Client: The target is ribonuclease VapC, with this sequence: MRLFVDTSIFVDCLRREVVNSSRLFLESLIADNTGFTSAIAVAELSVGVHLSKRKDALDKTLELISLVEVIDINKDVAVEGGKIYSGLVKKGETIELNDCLISATSISQGVNKIVTRNVNHFERIKEIEVFTPEDLGY

The starting nanobody is: EVQLVESGGGLVQPGGSLTLSCAASGFTGEIVLMAWYRQAPGKKRELVAYIFELGMLYYMKSVKGRFTISRDNAKNSVYLQMNSLRAEDTAVYYCAARIEGYRELYWGQGTLVTVSS

Folding the sequences together gives this model.
């Protein structure tokens, strides 16, 4: 299955108490599923790394990111992210711009299934199907 | 051409030990992840353990404390030390590697481990 992975799933595996379902899901991306993420999600993870006191935070984060293909943001994807954001503002359903950019990246790759902890954010976007690791059986 | 070659399989008694080796060759760049999978007859292939280039590693629950994964980056090799072997560890063991700059997961041909009296 081709799946787009949001920042929150990587965060689950980088905390002191690892969320087991997210770890099992990320492990499935080794051989059983094909994973993607946005450079925006990498930027969000980089913020956490550079605020962390743990010496190995960068290495662990980069190793988990290596389980997925990182998709760069180009001008067309950025424009689409802005369109998604503005559409939600007009409906009174605003979510963070970064979530809109992640969704636009997913749509641009034809990978319309997003795995995230932030279901209430991403479910507002019609073009994508939203899952937790538990929804996929992890 | 990328090649992974496993060795070290064989017949061993319950409670015994084996060391599996896997050597990777035929590529440029770094090996991002090396993993061991196993497949028993009539069963689905399952992830046993994996190790990243920088040392992050994990074990499946049933082998944790008995198996040790390690790697030698200079030799592009991964090892699986298997101790306290049980009948349920009987399977064909496969080495897998993800290599920077390559899109596919690469597999070895497998090495048979039989744990039997």
């Amino acid at each position: 299955m081709r799946l787009f992975v949001d920042t929150s799933i990587f965060v689950d595996c980088l905390r002191r108490e690892v969320v087991n379902s997210s770890r099992l899901f990320l492990e499935s991306l080794i051989a059983d599923n094909t994973g993607f993420t946005s450079a925006i999600a990498v930027a969000e993870l980089s913020v956490g790394v550079h605020l962390s006191k743990r010496k190995d935070a960068l290495d662990k984060t980069l190793e988990l990111i290596s389980l997925v293909e990182v998709i760069d943001i180009n001008k067309d994807v950025a424009v689409e992210g802005g369109k998604i954001y503005s559409g939600l503002v007009k409906k009174g359903e605003t979510i963070e711009l970064n979530d809109c950019l992640i969704s636009a990246t997913s749509i641009s790759q034809g990978v319309n299934k997003i795995v995230t902890r932030n279901v209430n954010h991403f479910e507002r976007i019609k073009e994508i199907e939203v899952f937790t690791p538990e929804d996929l059986g992890y | 051409e990328v090649q992974l070659v496993e060795s070290g399989g064989g017949l061993v008694q319950p409670g015994g030990s084996l060391t599996l080796s896997c050597a990777a060759s035929g590529f440029t760049g770094e090996i991002v992840l090396m993993a061991w999978y196993r497949q028993a007859p009539g069963k689905k292939r399952e992830l046993v353990a994996y190790i990243f280039e920088l040392g992050m590693l994990y074990y499946m629950k049933s082998v944790k404390g008995r198996f040790t994964i390690s790697r030698d980056n200079a030799k592009n090799s991964v090892y699986l030390q298997m101790n306290s072997l049980r009948a349920e560890d009987t399977a064909v063991y496969y080495c897998a590697a993800r290599i920077e700059g390559y899109r596919e997961l690469y597999w070895g041909q497998g090495t048979l481990v039989t744990v039997s009296s």

Consultant: All the structures and binding effects discussed here are computed predictions, not measurements.

Client: Numbering each chain sequentially, what does valine in place of the binder's Leu33 do?

Consultant: Leu33, in CDR1, rests against the target's Ile30. The modelled interface improves, and this candidate becomes the template, the design that further substitutions build on. Valine still meets Ile30, while the binder's Val32 gains contact with target Ser66, and its Arg98 with Leu67 and Val68. The shorter side chain may let neighboring loops settle closer.

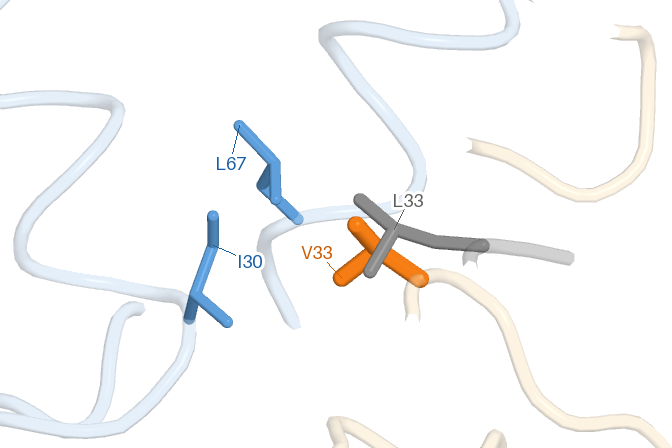
Valine (orange) in place of Leu33 (gray), with target Ile30 and Leu67 (blue). In every panel, a dashed line is a polar contact in that particular model; some don't hold up in repeat predictions, and the text doesn't count them.

Client: What about histidine in place of Tyr50, with lysine in place of Leu105?

Consultant: Tyr50, in CDR2, hydrogen-bonds to target Glu27 and lies against it and Ile30. Leu105, in CDR3, covers target Ala31, Asp32 and Asn33. The predicted effect is strongly negative. Histidine retains only Ile30, while lysine touches Ile30 and Ala31 and bonds to the target backbone at Leu29 and Asn33. Losing the Glu27 bond is a plausible cause, but the substitutions cannot be separated.

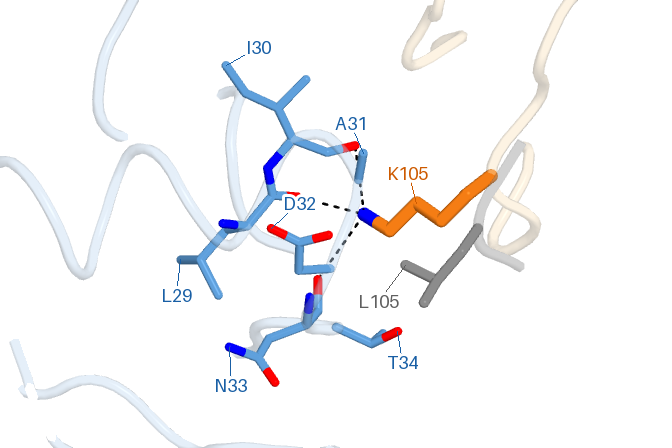
Lysine in place of Leu105, beside target residues Leu29 through Thr34.

Client: And isoleucine in place of Val33?

Consultant: Val33 contacts target Ile30. This candidate underperforms in silico. Isoleucine keeps that contact, but binder Arg103 loses its backbone hydrogen bond to target Thr34, and Arg98 leaves target Val68. With both leucine and isoleucine trailing valine, the extra carbon seems unwelcome.

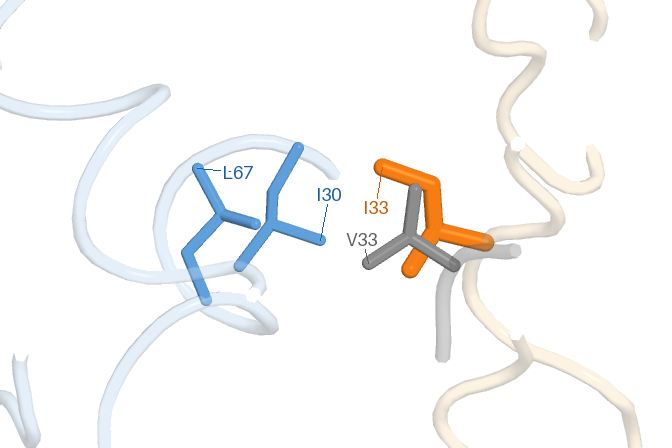
Isoleucine in place of Val33, near target Ile30 and Leu67.

Client: How does histidine in place of Phe52 fare?

Consultant: Phe52, in CDR2, lies against Glu63 and Leu67 on a target helix. The modelled interface deteriorates sharply. No reliable binding arrangement emerges, so new contacts cannot be described. A smaller, more polar ring may be a poor partner for the hydrophobic Leu67.

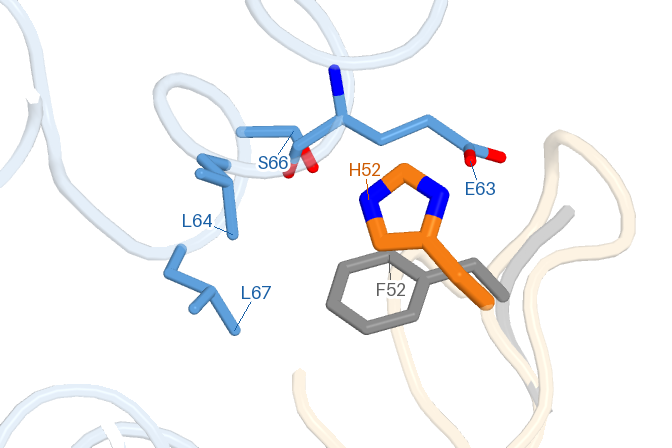
Histidine in place of Phe52, overlaid on the template's pose, with target Glu63, Leu64, Ser66 and Leu67.

Client: What about leucine in place of Phe52?

Consultant: This replaces the same ring over target Glu63 and Leu67, and it is computed to be highly unfavorable. The binder's placement is again uncertain. Because leucine is nonpolar too, hydrophobicity alone appears insufficient; phenylalanine's size and flat shape probably matter.

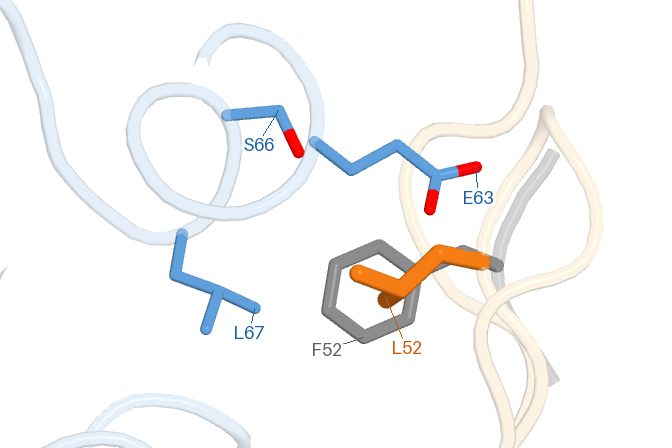
Leucine in place of Phe52, with target Glu63, Ser66 and Leu67.

Client: Suppose we have asparagine in place of Phe52 and valine in place of Ala97?

Consultant: Phe52 covers target Glu63 and Leu67, whereas Ala97, in CDR3, only grazes Ile30. The pair underperforms badly in silico and yields no trustworthy complex. That fits the other losses of Phe52, though valine may contribute.

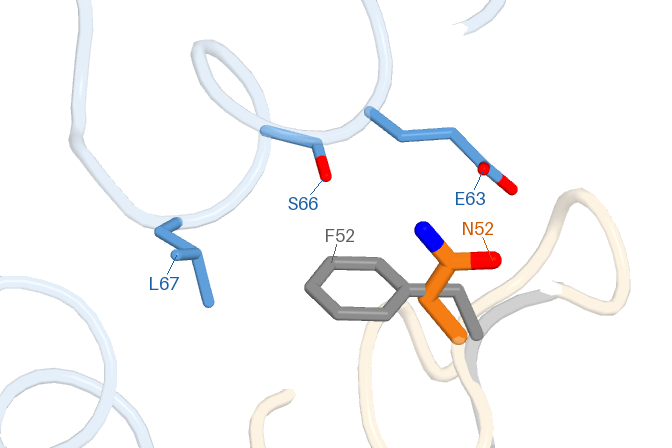
Asparagine in place of Phe52, overlaid on the template's pose, with target Glu63, Ser66 and Leu67.

Client: What follows from leucine in place of Val33 and proline in place of Tyr50?

Consultant: Both template residues touch target Ile30, and Tyr50 also bonds to Glu27. The predicted effect is large and negative. Both replacements reach Ile30, but proline offers Glu27 nothing. The salt bridge from binder Arg45 to target Asp32 disappears, as does binder Gly55's backbone bond to Glu63. Leucine already trails valine here, and proline may also distort the backbone.

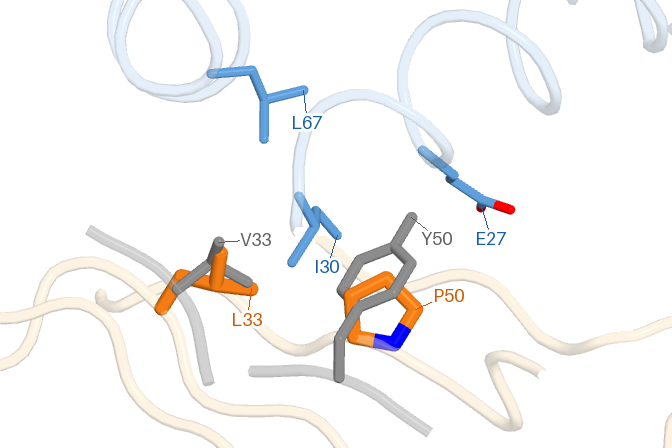
Proline in place of Tyr50 and leucine in place of Val33, with target Glu27, Ile30 and Leu67.

Client: And phenylalanine in place of Tyr50, with valine in place of Ala97?

Consultant: Tyr50 engages target Glu27 and Ile30, the residue Ala97 just brushes. This combination is computed to be very unfavorable, with no dependable geometry to inspect. Phenylalanine lacks the hydroxyl for bonding to Glu27, but crowding by valine could also be responsible.

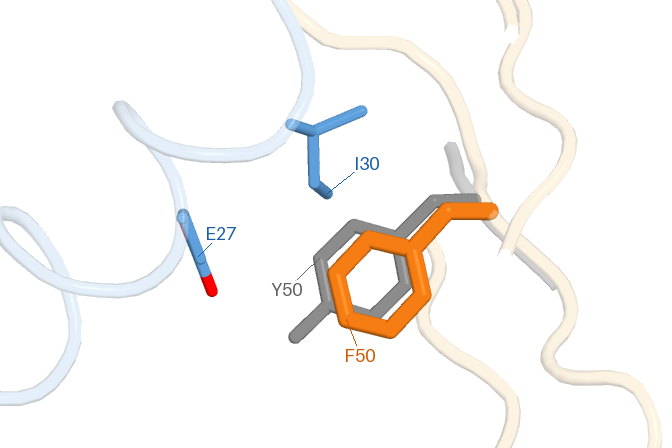
Phenylalanine in place of Tyr50, with target Glu27 and Ile30.

Client: How about glycine in place of Tyr50 and tyrosine in place of Phe52?

Consultant: These rings meet separate target helices, Tyr50 at Glu27 and Ile30, Phe52 at Glu63 and Leu67. The modelled interface deteriorates greatly, and the binder cannot be placed with confidence. Glycine removes a whole side chain, while tyrosine adds a hydroxyl that needs room and a partner. Either could hurt.

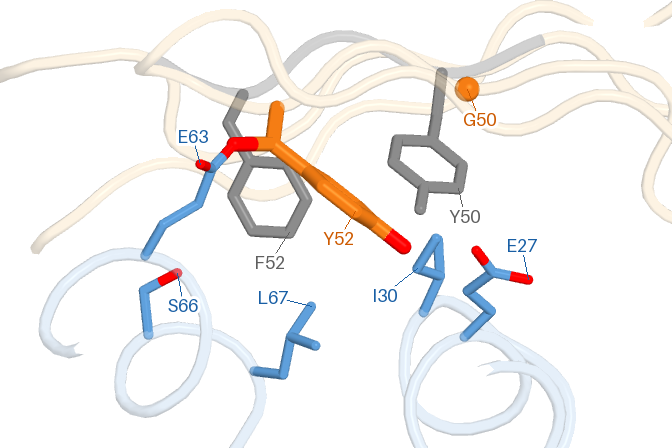
Tyrosine in place of Phe52 and glycine in place of Tyr50, with target Glu27, Ile30, Glu63 and Leu67.

Client: What does methionine in place of Glu53 do?

Consultant: Glu53, in CDR2, scarcely reaches target Glu63. The predicted effect is about neutral, so the template keeps glutamate. Methionine is just as peripheral, which may be why removing a negative charge near an acidic residue brings no clear benefit.

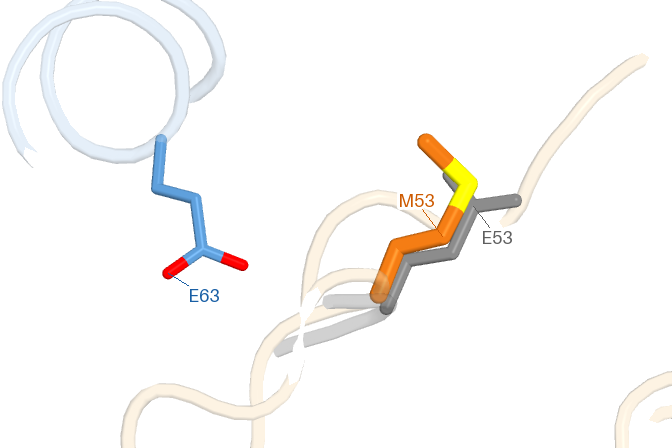
Methionine in place of Glu53, near target Glu63.

Client: And lysine in place of Val32, with glycine in place of Tyr50?

Consultant: Val32, in CDR1, sits against target Ser66, and Tyr50 against Glu27 and Ile30. In silico, this candidate underperforms by a wide margin. Its contacts are too uncertain to read. Losing tyrosine is the recurring suspect, leaving lysine's own effect unknown.

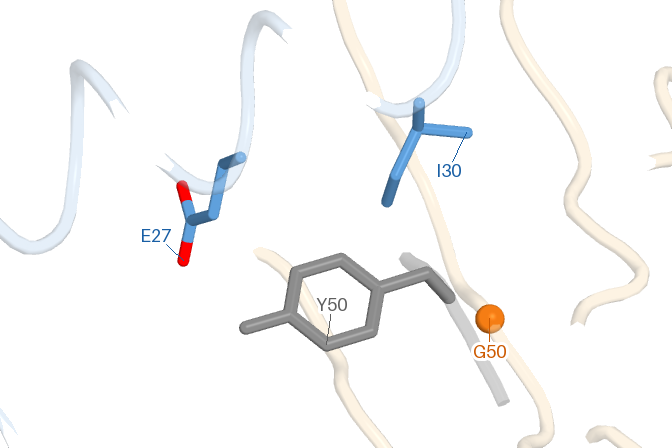
Glycine in place of Tyr50, with target Glu27 and Ile30.

Client: What about threonine in place of Leu105?

Consultant: Leu105 leans on the target loop from Ala31 to Asn33. The candidate performs much like the template in silico and is not carried forward. Threonine keeps Ala31 and hydrogen-bonds to the Ile30 backbone, but binder Arg98 lets go of target Leu67 and Val68. Gains and losses may cancel.

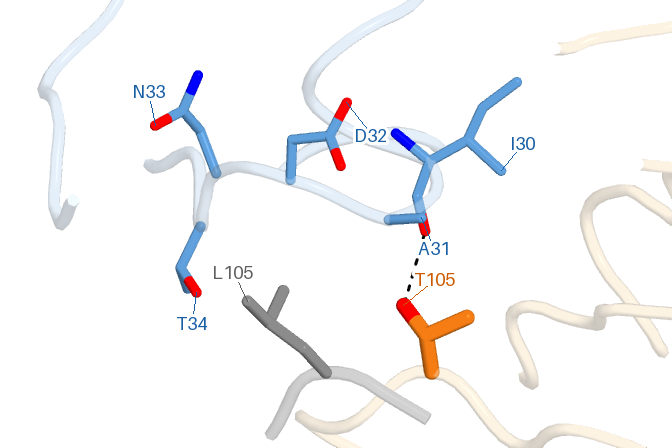
Threonine in place of Leu105, beside target residues Ile30 through Thr34.

Client: And asparagine in place of Tyr58?

Consultant: Tyr58, in CDR2, makes only glancing contact with target Arg23 and Glu27. The substitution is computed to be roughly neutral, and the template stands. Asparagine is similarly marginal, suggesting that the large ring contributes little.

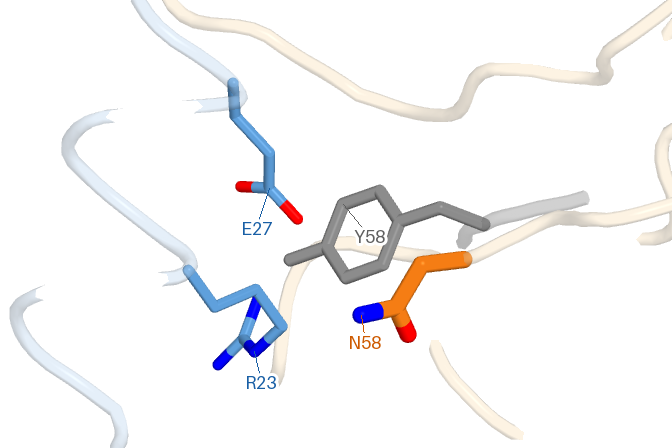
Asparagine in place of Tyr58, near target Arg23 and Glu27.

Client: What happens with asparagine in place of Val32 and leucine in place of Arg103?

Consultant: Val32 touches target Ser66. Arg103, in CDR3, forms a salt bridge with target Glu69, contacts Phe36 and makes a backbone bond to Thr34, but sits near the target's positively charged Arg2. The predicted effect is positive, and both substitutions enter the template. Asparagine adds a hydrogen bond to the Ser66 backbone. Leucine keeps the Thr34 bond and lies across Thr34, Phe36 and Glu69. The added bond, nonpolar packing and relief of repulsion may outweigh the lost salt bridge, though neither substitution can be credited alone.

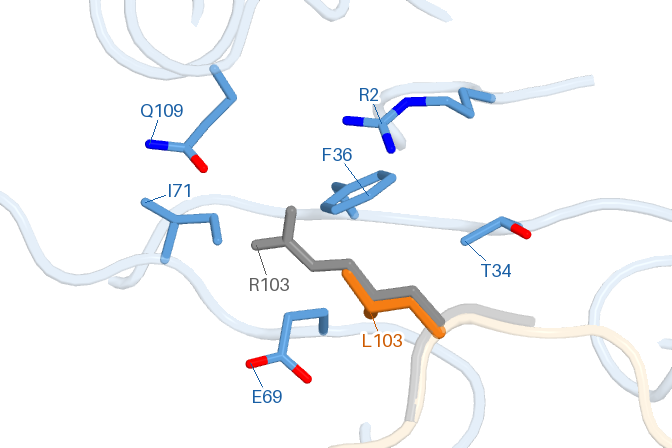
Leucine in place of Arg103, with target Arg2, Thr34, Phe36 and Glu69.

Client: How about phenylalanine in place of Ala35 and lysine in place of Met56?

Consultant: Ala35, in CDR1, meets target Ile30. Met56, in CDR2, nestles against target Lys60, Glu63 and Leu64, with a backbone bond to Glu63. The modelled interface deteriorates severely, leaving no credible arrangement. Phenylalanine might crowd Ile30, or lysine's charge might sit poorly beside Lys60 and Leu64.

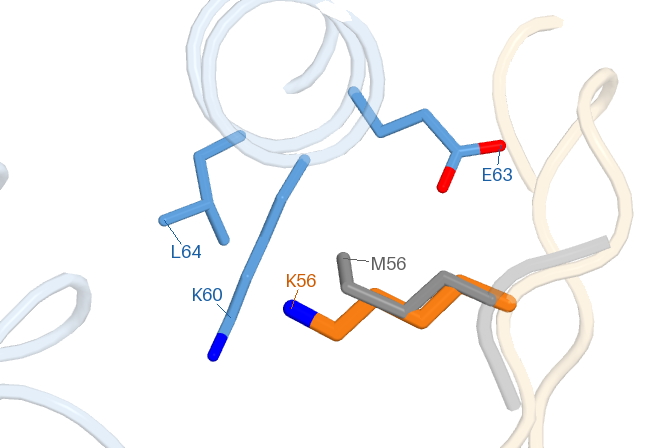
Lysine in place of Met56, overlaid on the template's pose, with target Lys60, Glu63 and Leu64.

Client: And asparagine in place of Tyr58, together with alanine in place of Leu105?

Consultant: Tyr58 skims target Arg23 and Glu27, while Leu105 covers Ala31 through Asn33. This candidate outperforms the template in silico and replaces it. Asparagine stays peripheral, and alanine retains only Ala31. Binder Glu104 gains a hydrogen bond to target Thr34 as Leu103 loses its own. Since asparagine alone is neutral in the earlier template, alanine may help by letting CDR3 resettle, but it is never isolated and the contacts do not clearly explain the gain.

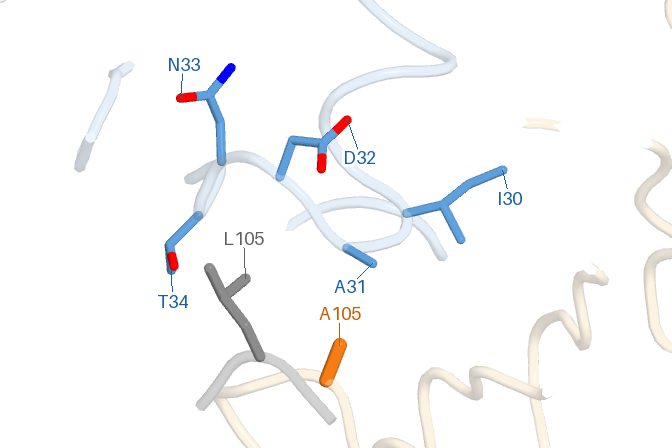
Alanine in place of Leu105, beside target residues Ile30 through Thr34.

Client: What about lysine in place of Tyr50 and asparagine in place of Leu54?

Consultant: Tyr50 engages target Glu27 and Ile30. Leu54, in CDR2, rests on target Asp59 and Glu63, with a backbone bond to the latter. The pair is computed to be strongly unfavorable. Lysine preserves the packing partners and forms a salt bridge with Glu27, but asparagine hardly reaches Asp59. Binder Gly55 also loses its bond to Glu63, and Met56 its contact with Leu64. The salt bridge apparently cannot compensate for the missing ring, the loosened loop, or both.

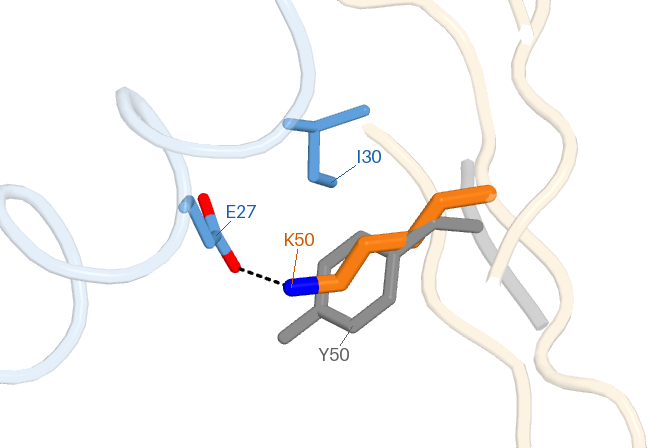
Lysine in place of Tyr50, with target Glu27 and Ile30.

Client: Which design comes out best overall?

Consultant: It is the template carrying Asn32, Val33, Asn58, Leu103 and Ala105. It far outperforms the starting nanobody in silico, and its interface is predicted with confidence.

Its sequence is: EVQLVESGGGLVQPGGSLTLSCAASGFTGEINVMAWYRQAPGKKRELVAYIFELGMLNYMKSVKGRFTISRDNAKNSVYLQMNSLRAEDTAVYYCAARIEGYLEAYWGQGTLVTVSS

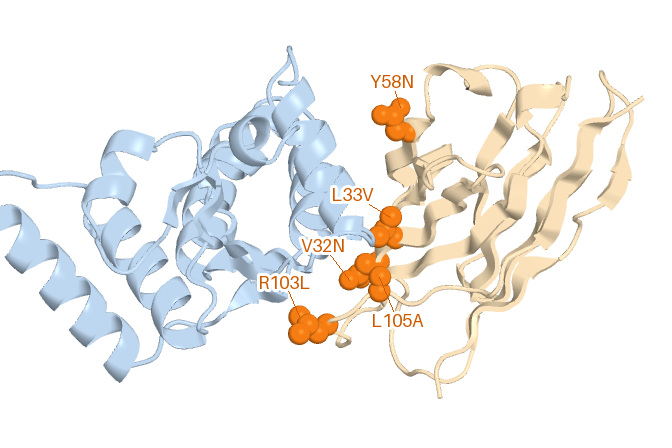
The whole final complex, with the target pale blue, the binder pale orange and side chains that differ from the start as orange spheres.

Client: What does this target want from a binder?

Consultant: The predictions favor an aromatic core in CDR2, with Tyr50 bonding to target Glu27 and covering Ile30, and Phe52 lying on Glu63 and Leu67. The case for Phe52 is direct, whereas Tyr50 only ever changes alongside another residue. Nonpolar Leu54 and Met56 extend this patch, and the backbone at Leu54 and Gly55 bonds to target Glu63.

Around that core, the predictions favor compact valine at binder position 33 against target Ile30. As parts of pairs, they also favor hydrogen-bonding asparagine at 32 beside target Ser66, uncharged leucine at 103 over Thr34 and Phe36, and small alanine at 105 against Ala31. Binder positions 53 and 58 appear tolerant.

They argue against replacing either core aromatic or enlarging Val33 and, more tentatively, against bulk at binder position 35, a short polar residue at 54 or positive charge at 56. An added salt bridge or hydrogen bond does not by itself assure better predicted binding.